Client: How does a binder grip a patch of greasy helical side chains while satisfying the charges and backbone groups around it? My target is the CRAL-TRIO domain of the protein real-time from Drosophila pseudoobscura pseudoobscura.

Target sequence: EPAVVVEHFPGGWHHHDKDGRPIYILRLGHMDVKGLLKSLGMEGLLRLALHICEEGIQKINESAERLDKPVLNWSLLVDLEGLSMRHLWRPGIKALLYIIETVERNYPETMGRVLVVRAPRVFPIAWTIVSAFIDEHTRSKFLFYGPDCEHMKDGLAQYIDEEIVPDFLGGPCKTMI

Starting 67-residue minibinder: GEEEEEEELMRIYAEMFKEVEKLPLKYRLKLFYKFLDVMQAKDPEERRRNFEEMKEFFREMIREARQ

This is the structural model for those sequences.
């Protein structure tokens, strides 16, 4: 993958939640979907997604060893601030659905929780279709907080120590994502 | 304004989706894409045409579901 594309990808690993699960942050509203597909193609973008999953497994194992306790999955924190109808571009939706299906097939049970924050009014439109490509067990892992900042912080506090809440969400942790 | 028009179209889609949510996924997906065509139309004439196509597709799905 080109270094420029990787450096501008709005995602990254960010500490661990209260259960010791590695947290992956994905800022979908900041994602240049057209640019990523033009640079990487469908296969390249899938390869990036699968690489992130492989990193997740490694971080799970490292966390379990460090804490001397079972850590079996990671947590995904999805920040939807900035998501708009422009992001609901047909090839991008197709890519997303394909990635979701492939990740679920190849990495069952590795995602323990999906914390979705700051969802705009356009999000339910996408959810009508995206949710159909996720089975009920996986859908039960989705937790929605916000858009009110205080309600978001209260929700996140159940899973994430205040000290590591990203600065772009109003927390104290400087975050380069 | 444009934001108010978008909100109304999203409301219409949500109501249509509720009526077809138990139908096979291929129909729900096609309705979704027809809605995207409406929202992303380049000009008012294309939007009106796309909206009519979405409504026609919706009526066809409902007719087929009722037999």
């Amino acid at each position: 993958e080109p270094a420029v594309v990787v450096e501008h990808f709005p995602g990254g690993w960010h500490h661990h939640d209260k259960d010791g699960r590695p947290i992956y942050i994905l800022r979908l509203g900041h994602m240049d979907v057209k640019g990523l597909l033009k640079s990487l193609g469908m296969e390249g973008l899938l390869r990036l997604a699968l690489h992130i999953c492989e990193e997740g497994i490694q971080k799970i194992n490292e966390s379990a060893e460090r804490l001397d306790k079972p850590v079996l999955n990671w947590s995904l924190l999805v920040d939807l601030e900035g998501l708009s109808m422009r992001h609901l571009w047909r090839p991008g939706i197709k890519a997303l659905l394909y990635i979701i299906e492939t990740v679920e097939r190849n990495y069952p049970e590795t995602m323990g929780r999906v914390l979705v924050v700051r969802a705009p009014r356009v999000f339910p439109i996408a959810w009508t279709i995206v949710s159909a490509f996720i089975d009920e067990h996986t859908r039960s892992k989705f937790l929605f907080y916000g858009p009110d900042c205080e309600h978001m912080k209260d929700g996140l506090a159940q899973y994430i120590d205040e000290e590591i809440v990203p600065d772009f969400l109003g927390g104290p942790c400087k975050t380069m994502i | 304004g444009e934001e108010e028009e978008e909100e109304e179209l999203m409301r219409i889609y949500a109501e249509m989706f509720k009526e077809v949510e138990k139908l096979p996924l291929k129909y729900r997906l096609k309705l979704f894409y027809k809605f995207l065509d409406v929202m992303q139309a380049k000009d008012p004439e294309e939007r009106r045409r796309n909206f009519e196509e979405m409504k026609e597709f919706f009526r066809e799905m409902i007719r087929e579901a009722r037999q």

Consultant: We compare each round with the working design, the best so far, and carry forward only improvements. None of these binders has been made or tested; structures and outcomes alike are predictions.

Client: The binder's Glu6, in helix 1, has no steady target contact. Does Glu6Met impair binding?

Consultant: Yes, predicted binding is severely impaired. The variant has no reliable placement on the target, which the contacts don't explain.

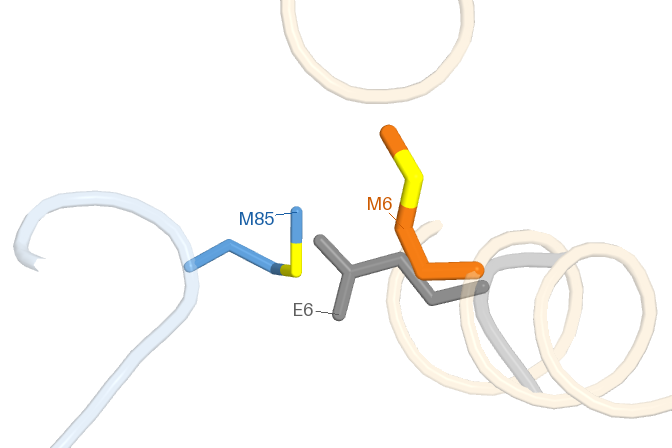
Glu6Met is overlaid on the earlier pose near target Met85, with the old side chain gray, the new one orange and target residues blue. Here and below, any dashes link polar atoms that lie close in one sampled model; the text goes by what most predictions agree on, which may be fewer bonds.

Client: In binder helix 2, Phe32 rests on the target's Ile93, Ile125 and Ile129, Leu36 on Leu88, and Met39 on Met85. Would Phe32Leu, Leu36Tyr and Met39Glu together outcompete the working design?

Consultant: No, that variant would plausibly lose by a wide margin. No dependable pose emerges. Three hydrophobic contacts change in size or charge at once, so none can be singled out.

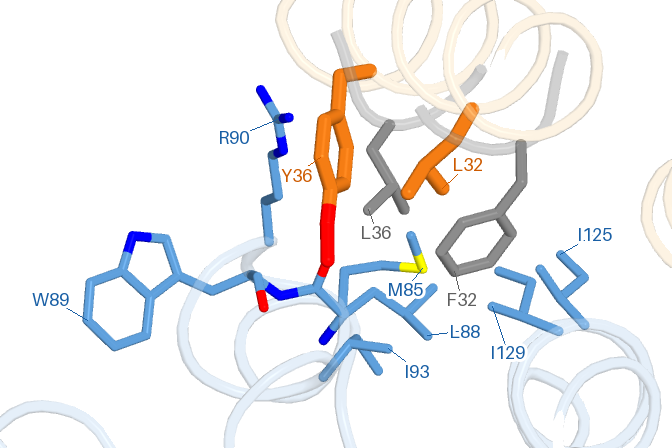
Phe32Leu and Leu36Tyr are shown with target Leu88, Ile93, Ile125 and Ile129.

Client: The binder's Gln40 hydrogen-bonds to the target backbone at Met85 and Leu88. Does Gln40His strengthen or weaken the complex?

Consultant: It strengthens the predicted complex and enters the working design. Histidine keeps both bonds, perhaps holding them more rigidly. Elsewhere, binder Glu6 gains contact with Met85, Met10 with Val122, and Tyr33 with Lys94.

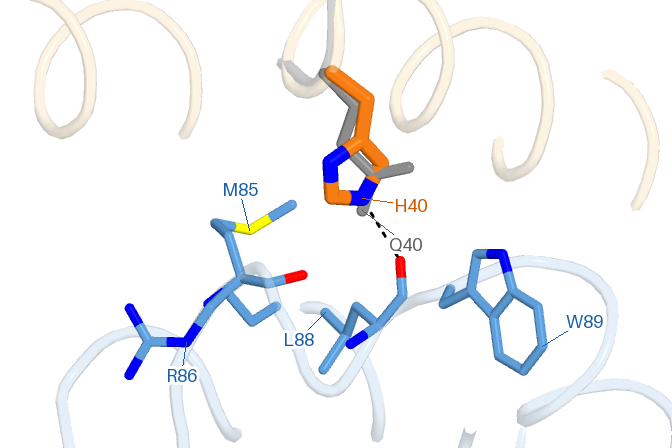
Gln40His is shown beside target Met85 and Leu88.

Client: With His40 now making those bonds, would ordering His40Val give me a better binder?

Consultant: No, a far worse one is predicted, with no settled binding position. Valine's side chain cannot hydrogen-bond, which probably leaves those backbone groups without a partner.

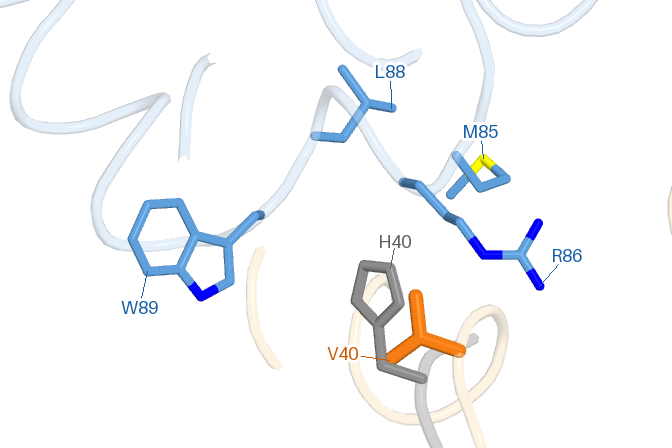
His40Val is shown near target Met85 and Leu88.

Client: Binder Phe17 lies against the target's Thr128, Phe32 against the three isoleucines, and His40 bonds to the backbone. If we introduce Phe17Ser, Phe32Trp and His40Phe, should we expect improvement?

Consultant: No, expect a steep decline. The model finds no convincing pose. Phenylalanine, like valine, lacks hydrogen-bonding groups, but lost packing at 17 or crowding at 32 could also contribute.

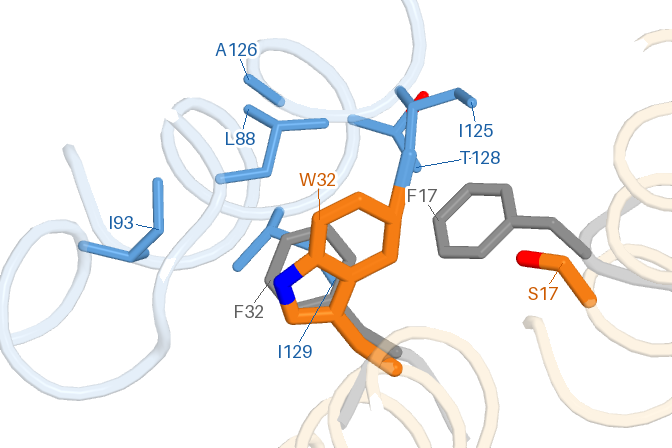
Phe32Trp and Phe17Ser are shown with target Ile93, Ile125, Thr128 and Ile129.

Client: Binder Met10 touches the target's Val122 and Ile125. Does Met10Ser impair binding?

Consultant: Yes, badly, according to the prediction, and the pose becomes uncertain. Small, polar serine probably offers too little nonpolar surface to cover Ile125.

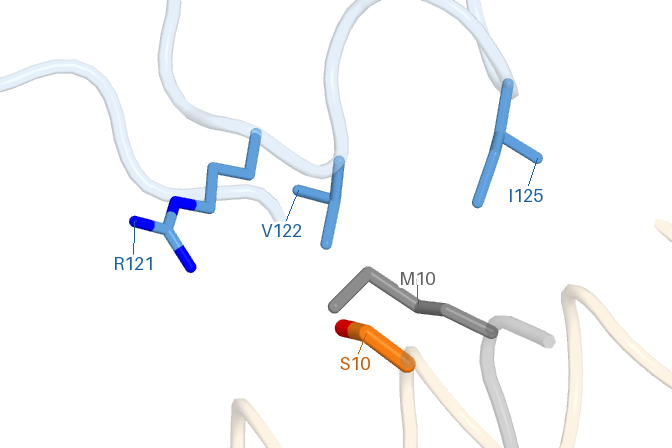
Met10Ser is shown beside target Val122 and Ile125.

Client: Binder Ala14 has no steady contact, Leu25 touches the target's Ala132 and Phe133, and Tyr33 lies against Arg90, Ile93 and Lys94. Would Ala14Leu, Leu25Lys and Tyr33Phe together outcompete the working design?

Consultant: Yes, plausibly by a wide margin, so all three carry forward. Leu14 reaches the target's Pro124 and Ile125. Lys25 forms a salt bridge with Glu101 while still touching Phe133, and Phe33 keeps the tyrosine's partners. Binder Glu6 loses Met85. Added packing and charge pairing are likely reasons, though their shares can't be separated.

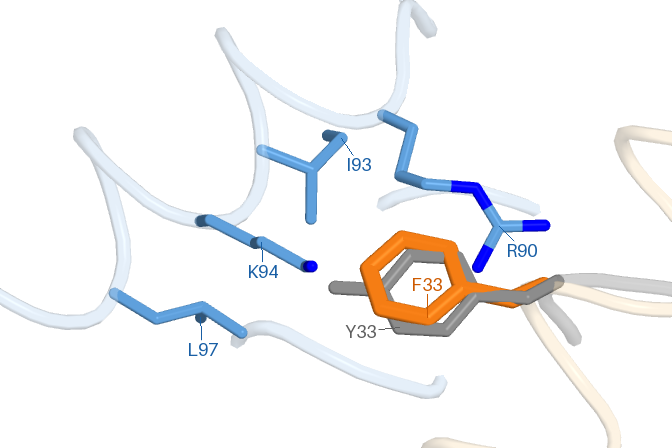
Tyr33Phe is shown against target Arg90, Ile93 and Lys94.

Client: Binder Glu3 has no lasting target contact. Does Glu3Gln strengthen or weaken the complex?

Consultant: Neither, in the prediction, so Glu3 stays. Glutamine only grazes the target's Arg121, probably too lightly to matter.

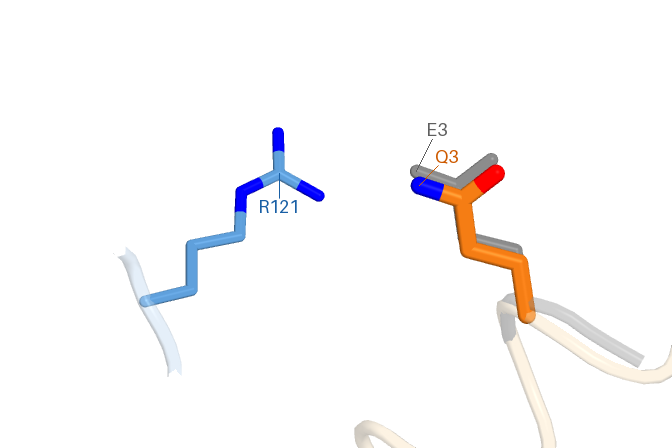
Glu3Gln is shown near target Arg121.

Client: Arg66, in binder helix 3, has no steady contact either. Would ordering Arg66Ser give me a better binder?

Consultant: No, a predicted equivalent, and we keep arginine. Serine makes no contact either, as suits a position away from the interface.

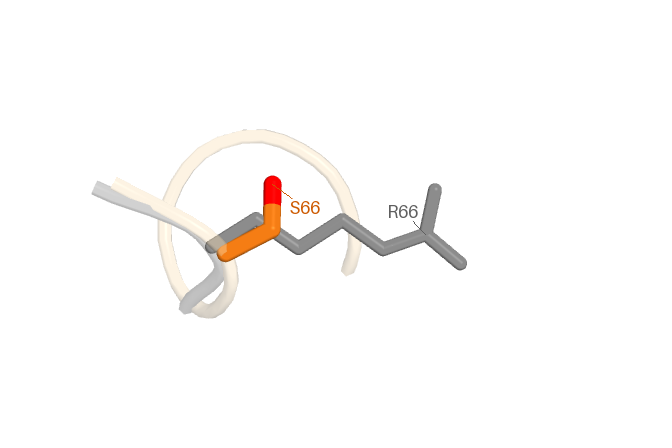
Arg66Ser is shown with no target residue close enough to draw.

Client: Binder Leu14 covers the target's Pro124 and Ile125, Phe17 meets Thr128, and Asp37 pairs with Arg90. Should we expect improvement from Leu14Phe, Phe17Pro and Asp37His?

Consultant: No, expect a sharp decline, with no trustworthy pose. Proline may distort helix 1, phenylalanine may crowd its neighbors, and histidine gives up the negative charge facing Arg90. Any could be responsible.

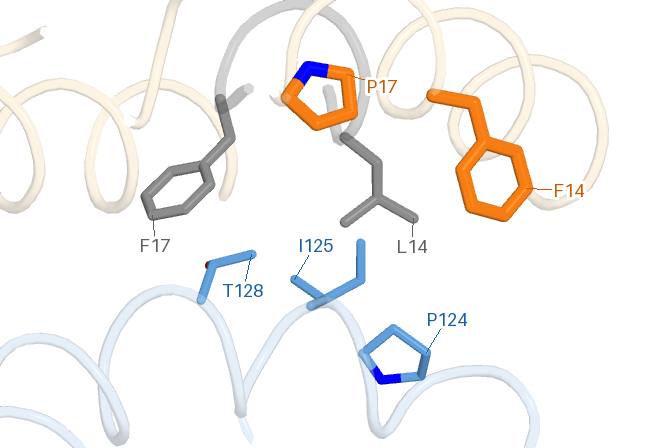
Leu14Phe and Phe17Pro are overlaid on the earlier pose beside target Pro124, Ile125 and Thr128.

Client: Take Leu14 and Phe17 again, with those same contacts, plus Phe32 on the isoleucines. Do Leu14Met, Phe17Leu and Phe32Leu impair binding?

Consultant: Yes, predicted binding is impaired. Met14 keeps only Ile125, Leu17 shifts to Ile129, and Leu32 loses Ile93. Binder Tyr13 leaves Thr128 and bonds to the backbone of Ile125, while Lys25 gains Ala132. All three replacements are hydrophobic, so shape seems to matter too.

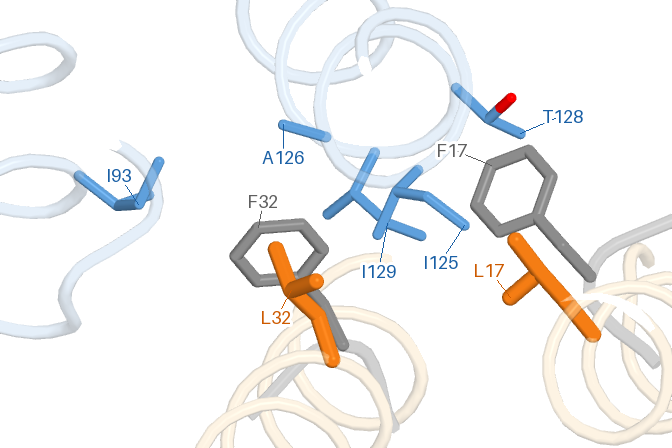
Phe32Leu and Phe17Leu are shown with target Ile93, Ile125, Thr128 and Ile129.

Client: Would Phe32Pro alone, replacing the ring that spans the target's Ile93, Ile125 and Ile129, outcompete the working design?

Consultant: No, plausibly it would lose. Proline touches only Ile129, although binder Phe33 gains a backbone hydrogen bond to Arg90. The shorter reach probably costs packing, and proline may also strain helix 2.

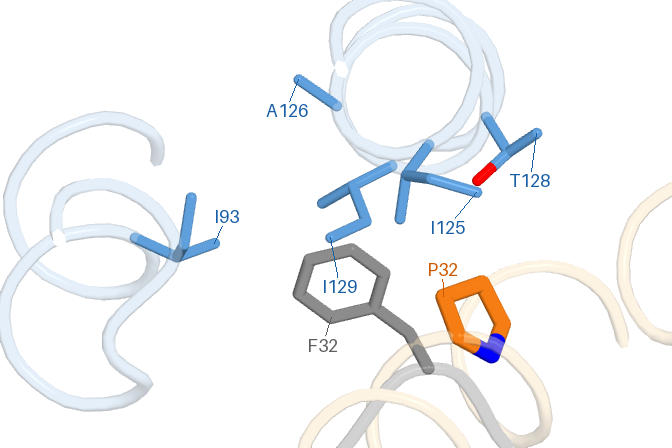
Phe32Pro is shown among target Ile93, Ile125 and Ile129.

Client: Binder Tyr13 touches the target's Ile125 and Thr128, hydrogen-bonding to the latter. Lys25 meets Glu101 and Phe133, and Arg28 brushes Ile129 and Ala132. Do Tyr13His, Lys25Gln and Arg28Lys strengthen or weaken the complex?

Consultant: Together they weaken the modelled complex. His13 keeps only Ile125. Gln25 still touches Phe133 but trades the salt bridge for a hydrogen bond to Ala132's backbone, and Lys28 brushes the same residues as arginine. Losing Thr128, Glu101 or both is the likely cost.

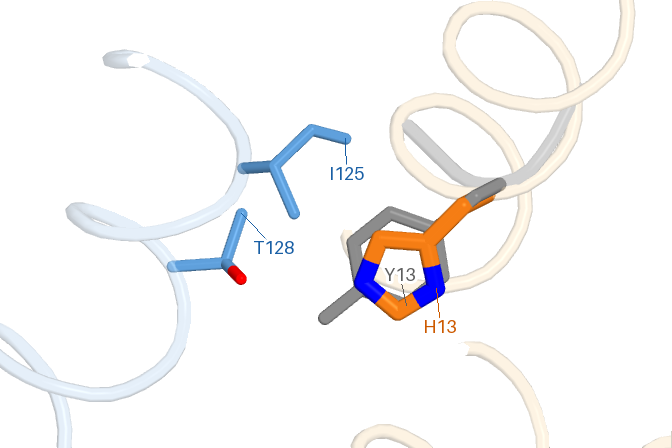
Tyr13His is shown beside target Ile125 and Thr128.

Client: Binder Glu7 lies against the target's Arg121 and forms a salt bridge with it. Would ordering Glu7Asp give me a better binder?

Consultant: No, an equivalent one is expected, so Glu7 stays. Aspartate loses the packing but keeps the bridge, suggesting that length matters little here.

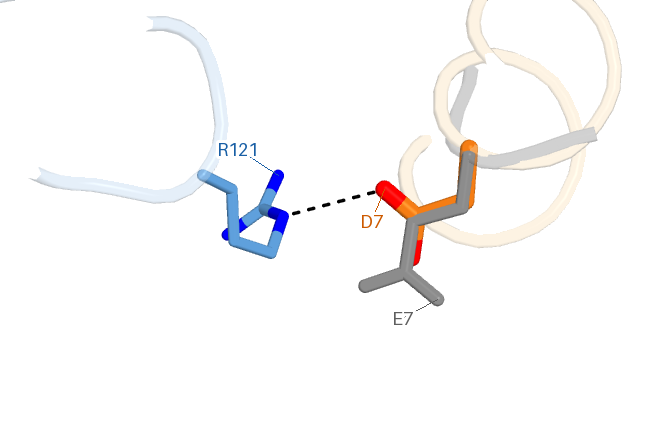
Glu7Asp is shown beside target Arg121.

Client: Binder Met10 now touches only the target's Ile125, while Arg48 and Glu64 in helix 3 have no steady contacts. Should we expect improvement from Met10Thr, Arg48Lys and Glu64Lys?

Consultant: No, expect no meaningful change, and the working design stands. Thr10 still touches Ile125, although Leu14 loses that contact, and neither lysine engages the target. Threonine's methyl group may supply what serine lacked, but the surrounding binder sequence also differs from that round.

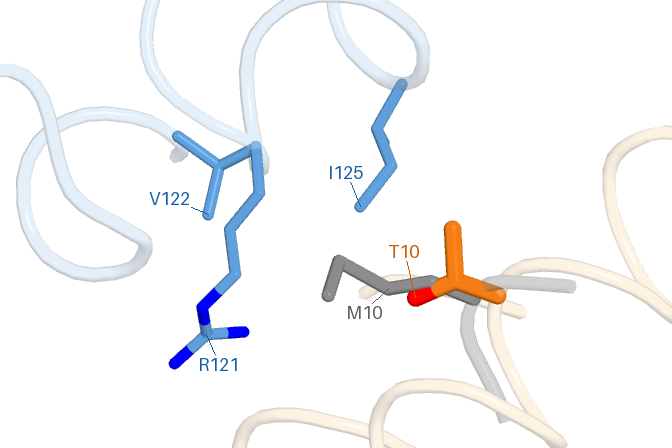
Met10Thr is shown with target Arg121, Val122 and Ile125.

Client: Which design is best overall?

Consultant: The one carrying Ala14Leu, Leu25Lys, Tyr33Phe and Gln40His. It is predicted to bind far better than the start, with a confidently modelled interface.

Final sequence: GEEEEEEELMRIYLEMFKEVEKLPKKYRLKLFFKFLDVMHAKDPEERRRNFEEMKEFFREMIREARQ

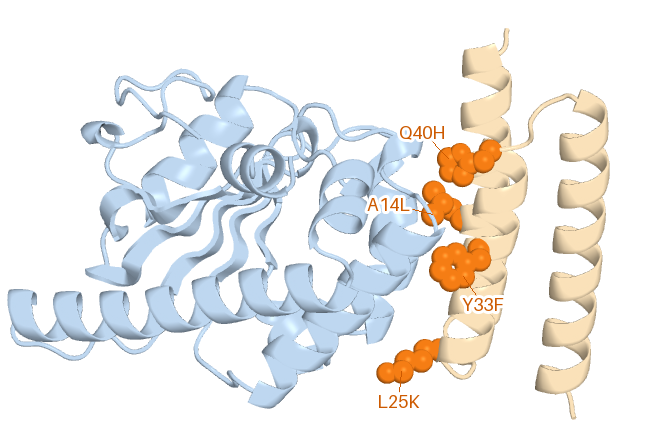
The final complex shows the target in pale blue and the binder in pale orange, with side chains that differ from the start as orange spheres.

Client: So what does this target want from a binder?

Consultant: The predictions favor close hydrophobic cover of its isoleucines. Binder Phe32 spans Ile93, Ile125 and Ile129, supported by Leu29, Phe33 and Phe35. From helix 1, Leu14 covers Pro124 and Ile125, Tyr13 and Phe17 meet Thr128, and position 10 seems to need some nonpolar surface, from methionine or threonine. Leu36 and Met39 cover the target's Leu88 and Met85.

Around that core, they favor a hydrogen-bonding side chain at binder position 40, preferably histidine, for the backbone at Leu88. The best design also pairs charges: an acid at 7 with the target's Arg121, Lys25 with Glu101, and Asp37 with Arg90, though the last two are never changed alone.

They disfavor valine at 40, serine at 10, proline at 32 and, for unclear reasons, methionine at 6. Grouped substitutions also caution against shrinking the aromatic residues at 13, 17 and 32, while the changes tried in helix 3 offer no predicted gain.